Interviewer: What is the target, and where on it does the binder sit?

Designer: It is a cyclin-dependent kinases regulatory subunit from the bony vertebrates, a small protein that binds cyclin-dependent kinases. The site combines strand residues Y17, Y19, H21, M23, I66, L68 and R70 with loop residues Y7, S9, D10, Y12, D13, D14, Y57, M58, H60, P62 and E63. So there are many tyrosines, a greasy patch around M23, I66 and L68, and acidic groups at D10, D13, D14 and E63.

Interviewer: The binder is a nanobody, which meets its target mainly through three loops, CDR1, CDR2 and CDR3. Here are both sequences, numbered sequentially along each chain.
Target: MSHKQIYYSDKYDDDKYEYRHVMLPKDIAKRVPKTHLMSETEWRNLGVQQSQGWVHYMIHQPEPHILLFRRPLPNPK
Starting nanobody: QVQLQESGGGLVQAGGSLRLSCTYSGQVSSILELGWFRQAPGKERETVATIYRFSGVTQYADAVKGRFTISRDNAKDTVYLEMNSLKPEDTAVYYCASIRIGSSGDRKYNWGQGTQVTVSS

Backbone model:
């Protein structure tokens, strides 16, 4: 079934950051730039809807349709 | 957190077969990759096989290529290792692991308890 649904993972954390990944459907994923990590404006223009502070911090090379996000914890350990 | 539980280990004769299973639970939607690892007495833990959870692409250690097959069933939150043509050097504790990615691209592992595989000559 072809879904234009963006999937949002559970969050996980370490001492400094919380993390989440976002899986894009194929038609949206082909619009992901290959040359740079996306700004907030760029990933919101793709349809990703999440609260502020999330940073696209790394390209997941084996599965580039999966966007890796992190943001600082409010109280770092 | 992700919890993993292995099963299917045991004693088997050389040339024989075993199938290991690993069920995982908890924050499973964050898992990007699953794997089987092994540790023989006095040796470091080594990678046996991994599988990307969504694409299904697999990687194998050279020592097991053509003999072992990793697979997953995302609907059952289970990863498998089919082991054929077993050799005494395959004797080890086999661990299942889930893999996520940290800030510097470092792998973050959650480990199962391990299951013993003993291959007699």

Designer: One caution: the structures and the outcomes here are all computed, and no measured affinity stands behind any of them.

Interviewer: The starting nanobody is the working design, then. If V28I in CDR1, F54I in CDR2 and G102Y in CDR3 were made together, would you call the result a stronger or weaker binder?

Designer: Neither; predicted binding is comparable to before, so the working design stays as it is. Binder residue 28 has no steady target contact either way. I54 still lies against the target's M23 and I66, as F54 did. G102 only grazes Y57, while Y102 reaches Y12, D14 and Y19. Elsewhere, S29 loses a backbone H-bond to H21 and I101 loses its contact with L68. Perhaps those losses offset the tyrosine's new contacts.

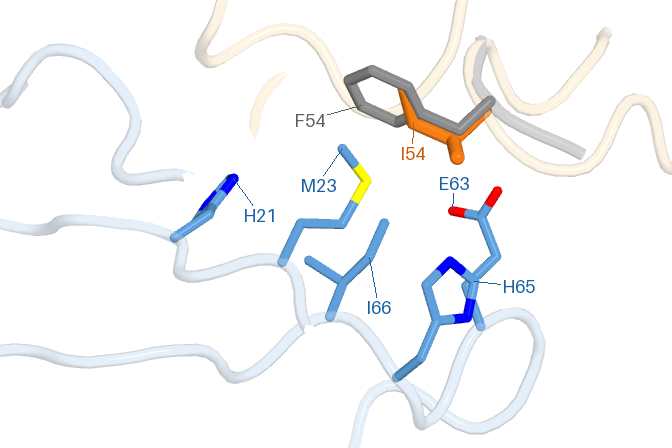
F54I beside target residues H21, M23, E63, H65 and I66, with the old side chain in gray, the new one in orange and the target in blue. Throughout, dashed lines are the polar contacts of just the one model drawn; the text follows the consensus of the predictions, so the two can differ.

Interviewer: Back on the starting nanobody, how does I101P in CDR3 look for binding?

Designer: Unremarkable, with predicted binding unchanged, so it isn't carried forward. I101 makes a backbone H-bond to the target's Y57 and rests on L68. P101 keeps L68 and adds M58, but the H-bond to Y57 is gone. A plausible reading is that an extra nonpolar contact and a lost H-bond roughly cancel.

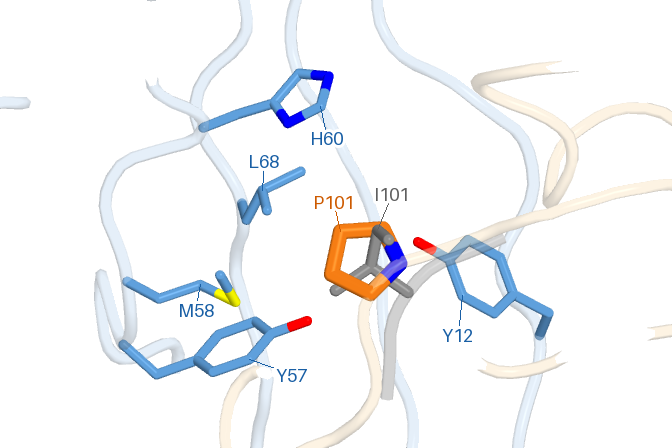
I101P beside target residues Y12, Y57, M58, H60 and L68.

Interviewer: I'm working through a panel of designs and would appreciate your view: do S29I in CDR1 and F54T in CDR2 make the working design stick better to the target?

Designer: No, the pair is predicted to make binding worse, and the working design stands. S29 touches the target's D10 and makes a backbone H-bond to H21, while F54 covers M23 and I66. The model gives no trustworthy pose for the variant, so its new contacts are unknown. Greasy isoleucine beside a charged aspartate may be part of the trouble, but the two swaps can't be separated.

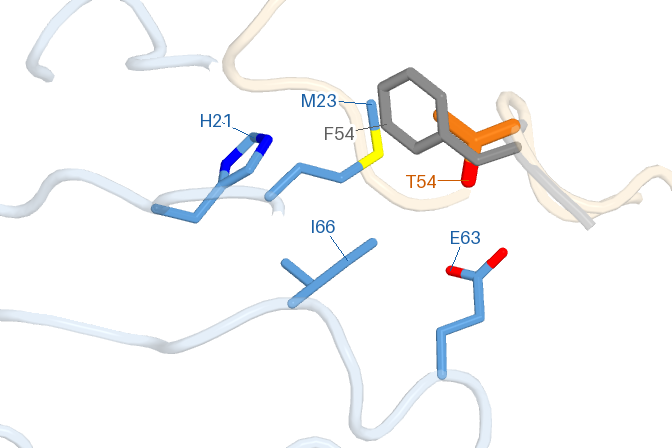
F54T, with the variant laid onto the earlier design's pose, near target residues H21, M23, E63 and I66.

Interviewer: What's the verdict on S29T and S55G, again made on the starting nanobody?

Designer: Unfavourable, with weaker binding predicted; neither swap is kept. S55, in CDR2, holds the target's E63 twice, with an H-bond from its backbone and another from its side chain. Glycine has no side chain, so it can't make the second. S29 has the D10 and H21 contacts described before, and threonine at least keeps a hydroxyl there. The variant's pose is too uncertain to read, so the loss at E63 is a likely contributor rather than a proven one.

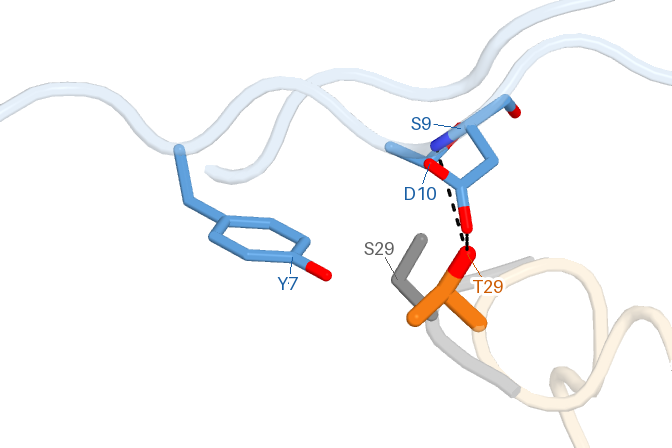
S29T near target residues Y7, S9 and D10.

Interviewer: Thinking about F54T again, this time with K108L in CDR3, still on the starting nanobody. Worth it?

Designer: Probably, yes. A gain in binding is predicted, and this variant becomes the working design. T54 keeps M23 but gives up I66. K108 has no steady target contact, whereas L108 grazes Y12. Around them the contacts rearrange: S29 trades its backbone H-bond to H21 for backbone H-bonds to Y7 and D10, and S30 reaches D10, while L32 loses H60 and Y52 loses P62. Leucine may suit the tyrosine's ring better than charged lysine does, but the contacts don't settle which swap helps.

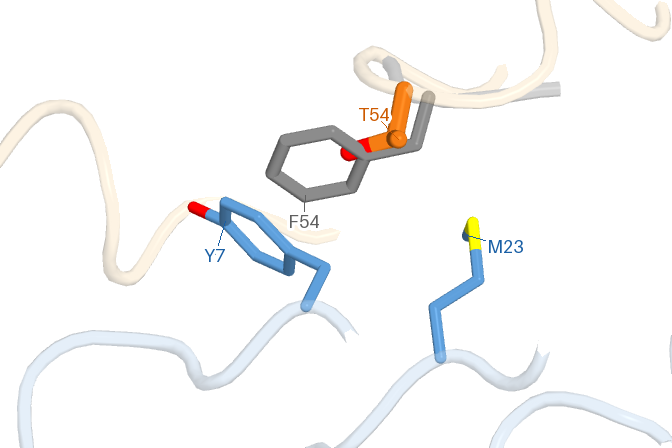
F54T, with the old binder laid onto the new pose, near target residues Y7 and M23.

Interviewer: So T54 and L108 are now in place. Would the S103V variant outcompete the working design for the target?

Designer: No, plausibly it would lose, and by a large margin. S103, in CDR3, makes backbone H-bonds to the target's Y19 and R70 and lies against Y19. No reliable pose comes back for the valine version. The swap replaces a small polar side chain with a greasy one beside charged R70, which is probably a poor match. S103 stays.

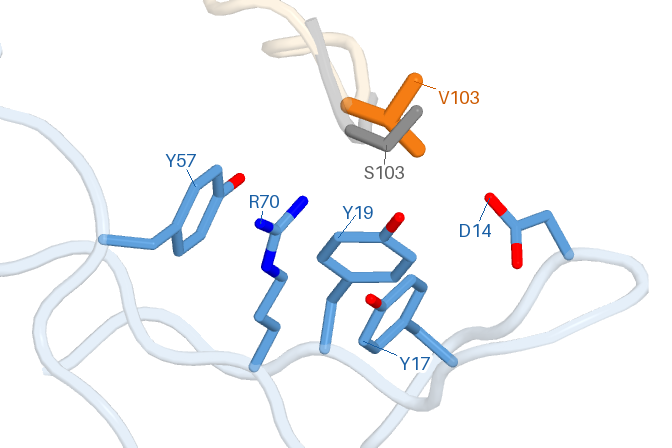
S103V near target residues D14, Y17, Y19, Y57 and R70.

Interviewer: If I31L, S103A and S104G were made together on that same working design, would you call the result a stronger or weaker binder?

Designer: Weaker, and far weaker by prediction, so none of the three is kept. I31, in CDR1, only brushes the target's H21, and S104, in CDR3, only brushes M58. S103 has the larger role, with its H-bonds to Y19 and R70. Alanine is small like serine but lacks the hydroxyl, so lost polarity may matter at 103. The variant has no dependable pose, and the three swaps can't be untangled.

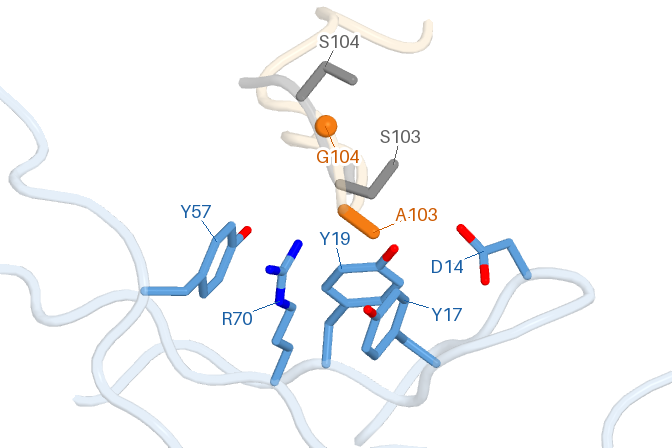
S103A and S104G, with the variant laid onto the earlier design's pose, near target residues D14, Y17, Y19, Y57 and R70.

Interviewer: How does the pair S30I and I31N, both in CDR1, look for binding?

Designer: Poor; binding is predicted to deteriorate badly, and the working design is unchanged. S30 sits against the target's D10 and Y12, and I31 is at the edge of H21. The pair puts a greasy side chain where a polar one faces an aspartate, which is a likely mismatch. Without a usable pose, the blame can't be divided between them.

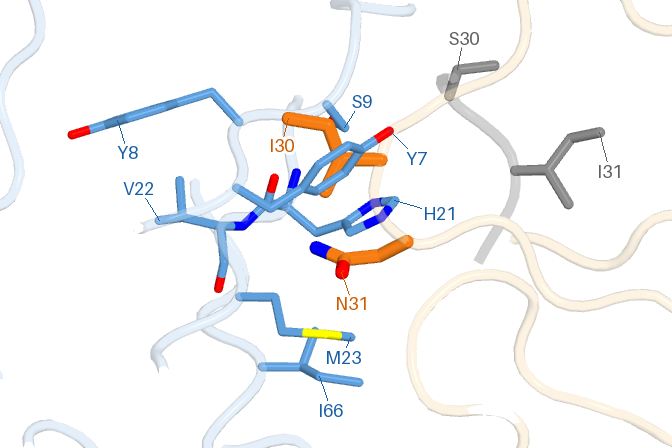
S30I and I31N, with the variant laid onto the earlier design's pose, near target residues including Y7, S9, H21, M23 and I66.

Interviewer: Back to 103, with leucine this time: does S103L make the working design stick better to the target?

Designer: No, it is predicted to make binding much worse, so S103 remains. The serine's contacts with Y19 and R70 are the same as before, and again the model can't place the variant with confidence. Like valine, leucine is greasy and has no hydroxyl, so the same inference applies: this spot near R70 seems to want something polar.

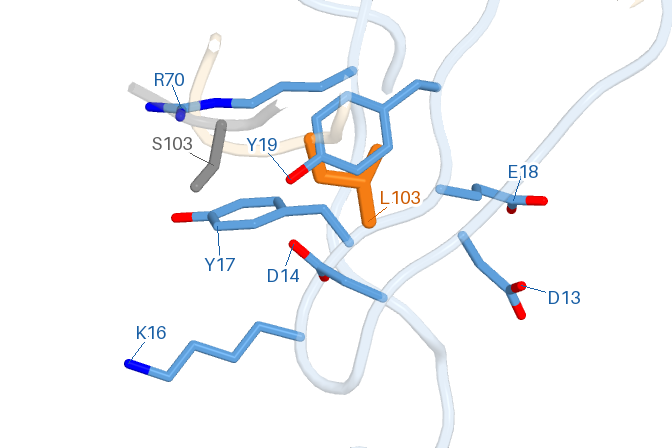
S103L, with the variant laid onto the earlier design's pose, near target residues including D14, Y17, Y19 and R70.

Interviewer: What's the verdict on I101P now that T54 and L108 are present?

Designer: Favourable: binding is predicted to improve, and P101 joins the working design. Here I101 makes a backbone H-bond to the target's Y12 and rests on L68. P101 keeps both and adds H21 and M58. In the starting nanobody the same swap cost an H-bond; here it doesn't, which may be why it now helps. CDR1 also resettles: Q27 gains D10 and S29 gains Y7 and S9, though S29 gives up its backbone H-bonds to Y7 and D10, and S30 leaves D10.

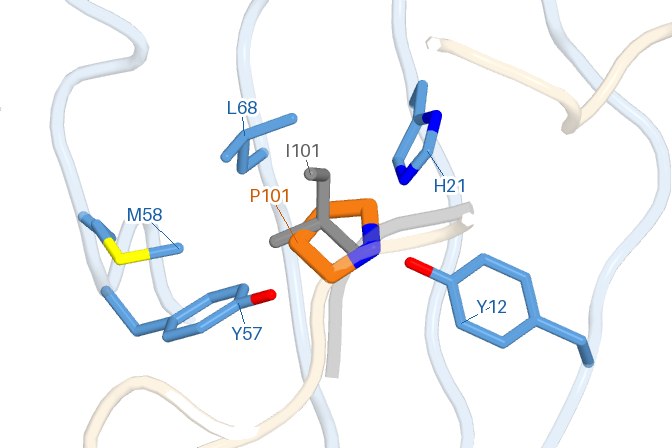
I101P in the later design, near target residues Y12, H21, Y57, M58 and L68.

Interviewer: Thinking about T54F, T58A and D106N on this new working design. Worth it?

Designer: Probably, yes. A gain in binding is predicted, and all three are carried forward. T54 only skims the target's M23, E63, H65 and I66. F54 sits firmly against M23, E63 and I66 and adds a backbone H-bond to E63. Residues 58 and 106 have no steady target contact before or after. One contact is lost, P101 with H21. The larger, nonpolar phenylalanine probably covers the greasy patch better, but a contribution from the other two can't be excluded.

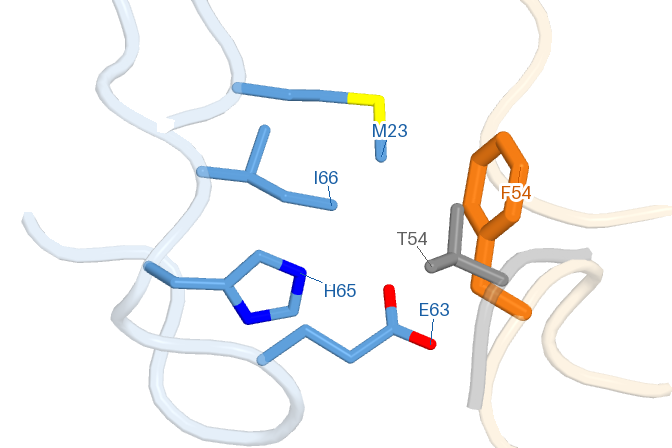
T54F near target residues M23, E63, H65 and I66.

Interviewer: The working design now has F54, A58, N106, L108 and P101. Would the Y52I variant outcompete it for the target?

Designer: No, plausibly it would lose, and heavily. Y52, in CDR2, lies against the target's H60 and P62. Isoleucine is nonpolar too but has no aromatic ring, and a ring is often a good partner for histidine and proline, so that may be what is missed. The variant's pose is too unsure to show what I52 does instead. Y52 stays.

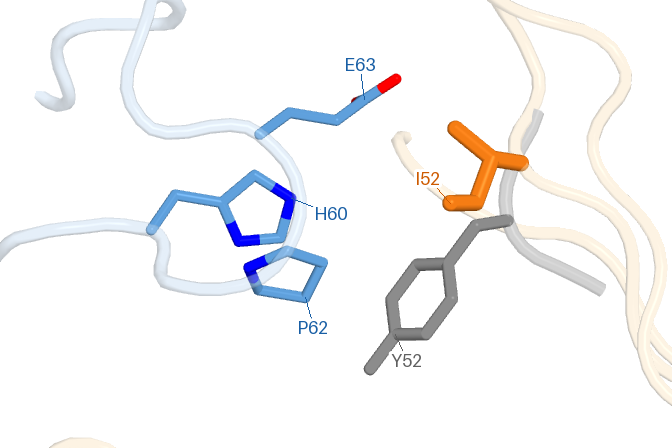
Y52I near target residues H60, P62 and E63.

Interviewer: If S55G were made by itself, would you call the result a stronger or weaker binder?

Designer: Weaker, by a wide margin in the prediction, so S55 is kept. S55 makes both its backbone and side-chain H-bonds to the target's E63, and G55 is left with no steady target contact at all. Y52 picks up E63, but S29 loses Y7, S30 loses its backbone H-bond to H21, and L108 loses Y19. With only one swap made, the fall can be assigned to it, and the missing hydroxyl is a reasonable explanation.

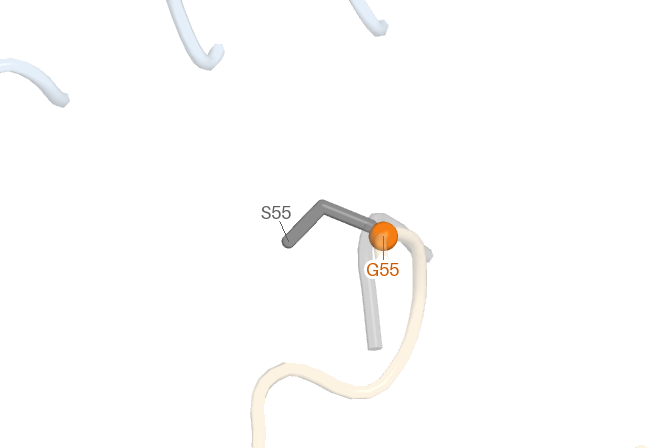
S55G, with the old binder laid onto the new pose and no target residue close enough to be drawn.

Interviewer: How does the trio Q27Y, S30D and F54V look for binding?

Designer: Poor; a large loss of binding is predicted, and the working design holds. Q27 touches the target's D10. S30 touches Y12 and makes a backbone H-bond to H21. F54 covers M23, E63 and I66. An aspartate at 30 brings negative charge towards an acidic stretch of the target, so repulsion is one likely factor. With three swaps and no reliable pose, it can't be called the only one.

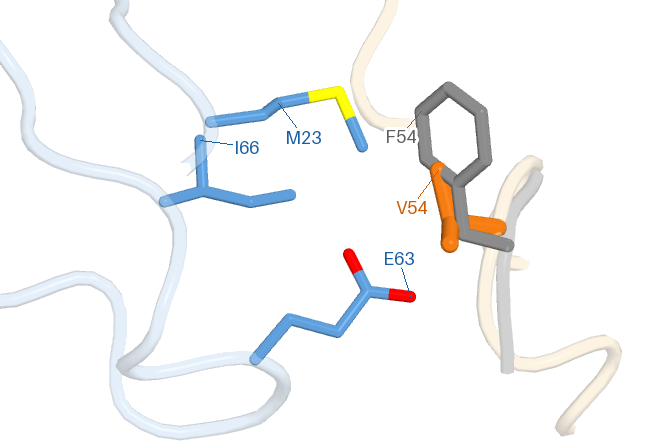
F54V, with the variant laid onto the earlier design's pose, near target residues M23, E63 and I66.

Interviewer: Do S29G in CDR1 and P101L in CDR3 make the working design stick better to the target?

Designer: No, the pair is predicted to make binding much worse, and neither is kept. S29 now touches Y7 and S9, and its side chain H-bonds to both the backbone and the side chain of the target's D10. Glycine can't make those H-bonds, which probably hurts. P101 has its backbone H-bond to Y12 and its contact with L68, but no trustworthy pose shows what leucine does there, so its share is unknown.

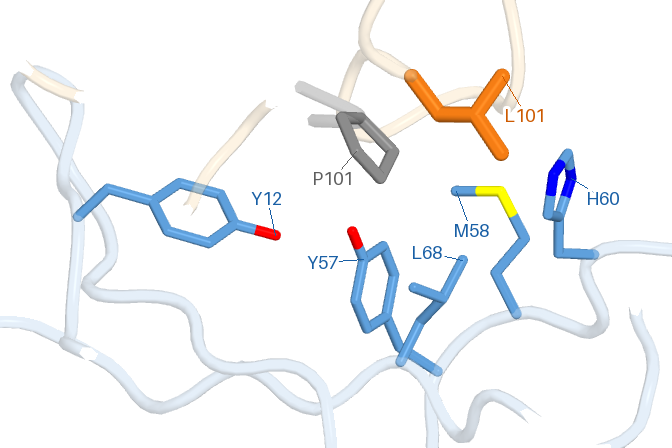
P101L near target residues Y12, Y57, M58, H60 and L68.

Interviewer: What's the verdict on P101Q alone?

Designer: Unfavourable, with weaker binding predicted, so P101 stays. The contacts don't explain it well. Q101 keeps the backbone H-bond to Y12 and the contact with L68, and adds a backbone H-bond to Y57 and a contact with M58. The only listed loss is S103's contact with Y17. Perhaps a polar side chain is a poor fit against nonpolar M58 and L68.

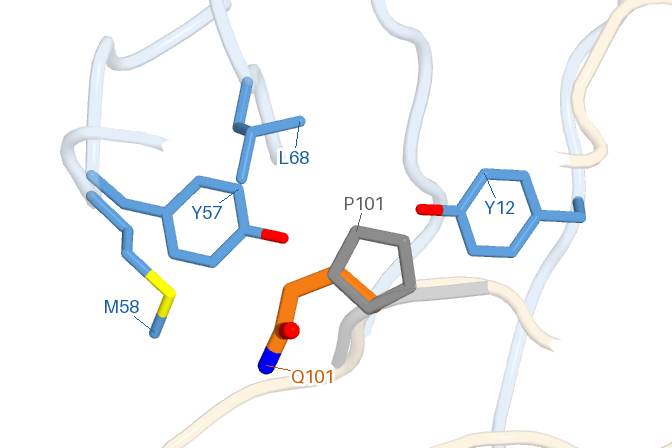
P101Q near target residues Y12, Y57, M58 and L68.

Interviewer: Thinking about F54W together with P101L. Worth it?

Designer: Probably not; binding is predicted to fall a long way, and the working design stands. W54 keeps M23, I66 and the backbone H-bond to E63. L101 touches M58 but loses both Y12 and L68. The whole pose shifts: Q27 moves to Y12 and H-bonds to D13, while S29 loses Y7 and its side-chain H-bonds to D10. Those lost polar contacts may account for much of the fall, though which swap causes the shift is unclear.

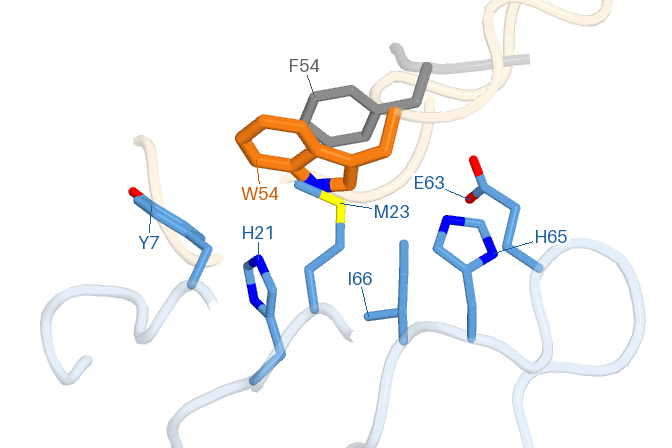
F54W near target residues including H21, M23, E63, H65 and I66.

Interviewer: Would a variant with L32E in CDR1, Y52N in CDR2 and G102Q in CDR3 outcompete the working design?

Designer: No, plausibly it would lose, again by a large margin. L32 lies against the target's H21, H60 and I66, and Y52 against H60 and P62, while G102 merely skims Y19, Y57 and M58. In the variant, E32 H-bonds to Y7 and H21, N52 H-bonds to Y12, and Q102 has no steady contact. The binder settles in a different pose, so new H-bonds don't rescue it. Putting a charge where leucine met I66 is a likely problem, but the swaps can't be separated.

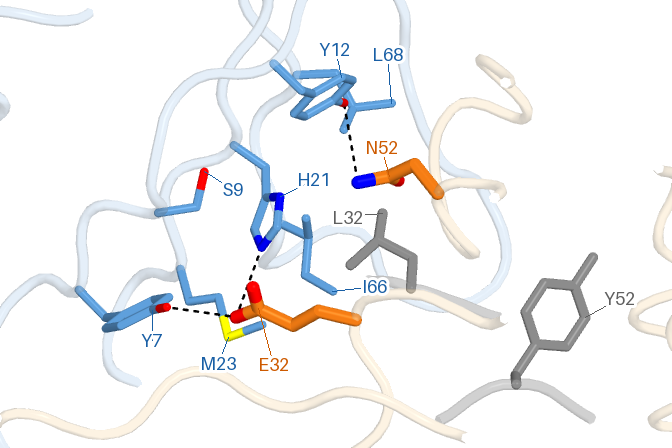
L32E and Y52N near target residues including Y7, Y12, H21, M23 and I66.

Interviewer: Where does that leave the working design?

Designer: It is the overall best, predicted to bind far better than the starting nanobody, with moderate confidence in its interface. It differs from the start by T58A, I101P, D106N and K108L; position 54 is back to phenylalanine.
Final design: QVQLQESGGGLVQAGGSLRLSCTYSGQVSSILELGWFRQAPGKERETVATIYRFSGVAQYADAVKGRFTISRDNAKDTVYLEMNSLKPEDTAVYYCASIRPGSSGNRLYNWGQGTQVTVSS

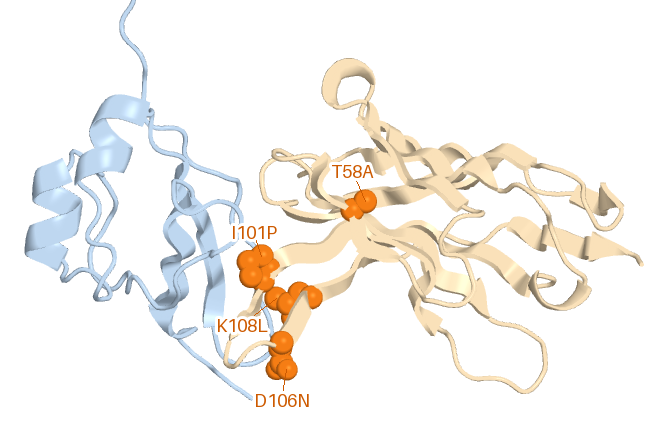
The whole final complex, with the target in pale blue, the binder in pale orange and the side chains that differ from the start as orange spheres.

Interviewer: So what does this target want from a binder?

Designer: The predictions favor small polar side chains at two places above all. S55 holds E63, and glycine fails there even alone. S103 serves Y17, Y19 and R70, and greasy valine and leucine each fail alone. In CDR1, S29 and S30 look similar: every replacement tried sits in a losing variant, though always with other swaps.

The greasy and aromatic contacts come next. Y52 belongs against H60 and P62, and isoleucine is a poor substitute. Phenylalanine is the best-supported choice at 54, over M23 and I66, but threonine and isoleucine appear in variants that do no harm, so that preference is softer. L32 suits H21, H60 and I66, with glutamate there only in a losing trio.

At 101, proline is favored beside L68, but its benefit depends on the surrounding design, and glutamine is worse. L108, which ends up against Y12, D14 and Y19, arrives with a gain it shares with another swap. T58A and D106N touch nothing, so their value is unknown.

What to avoid, on these predictions, is removing the hydroxyl at 55, putting grease at 103, or bringing negative charge towards D10 and its neighbours. And new contacts alone are no guarantee: the glutamine at 101 gains some and is still predicted to bind less well.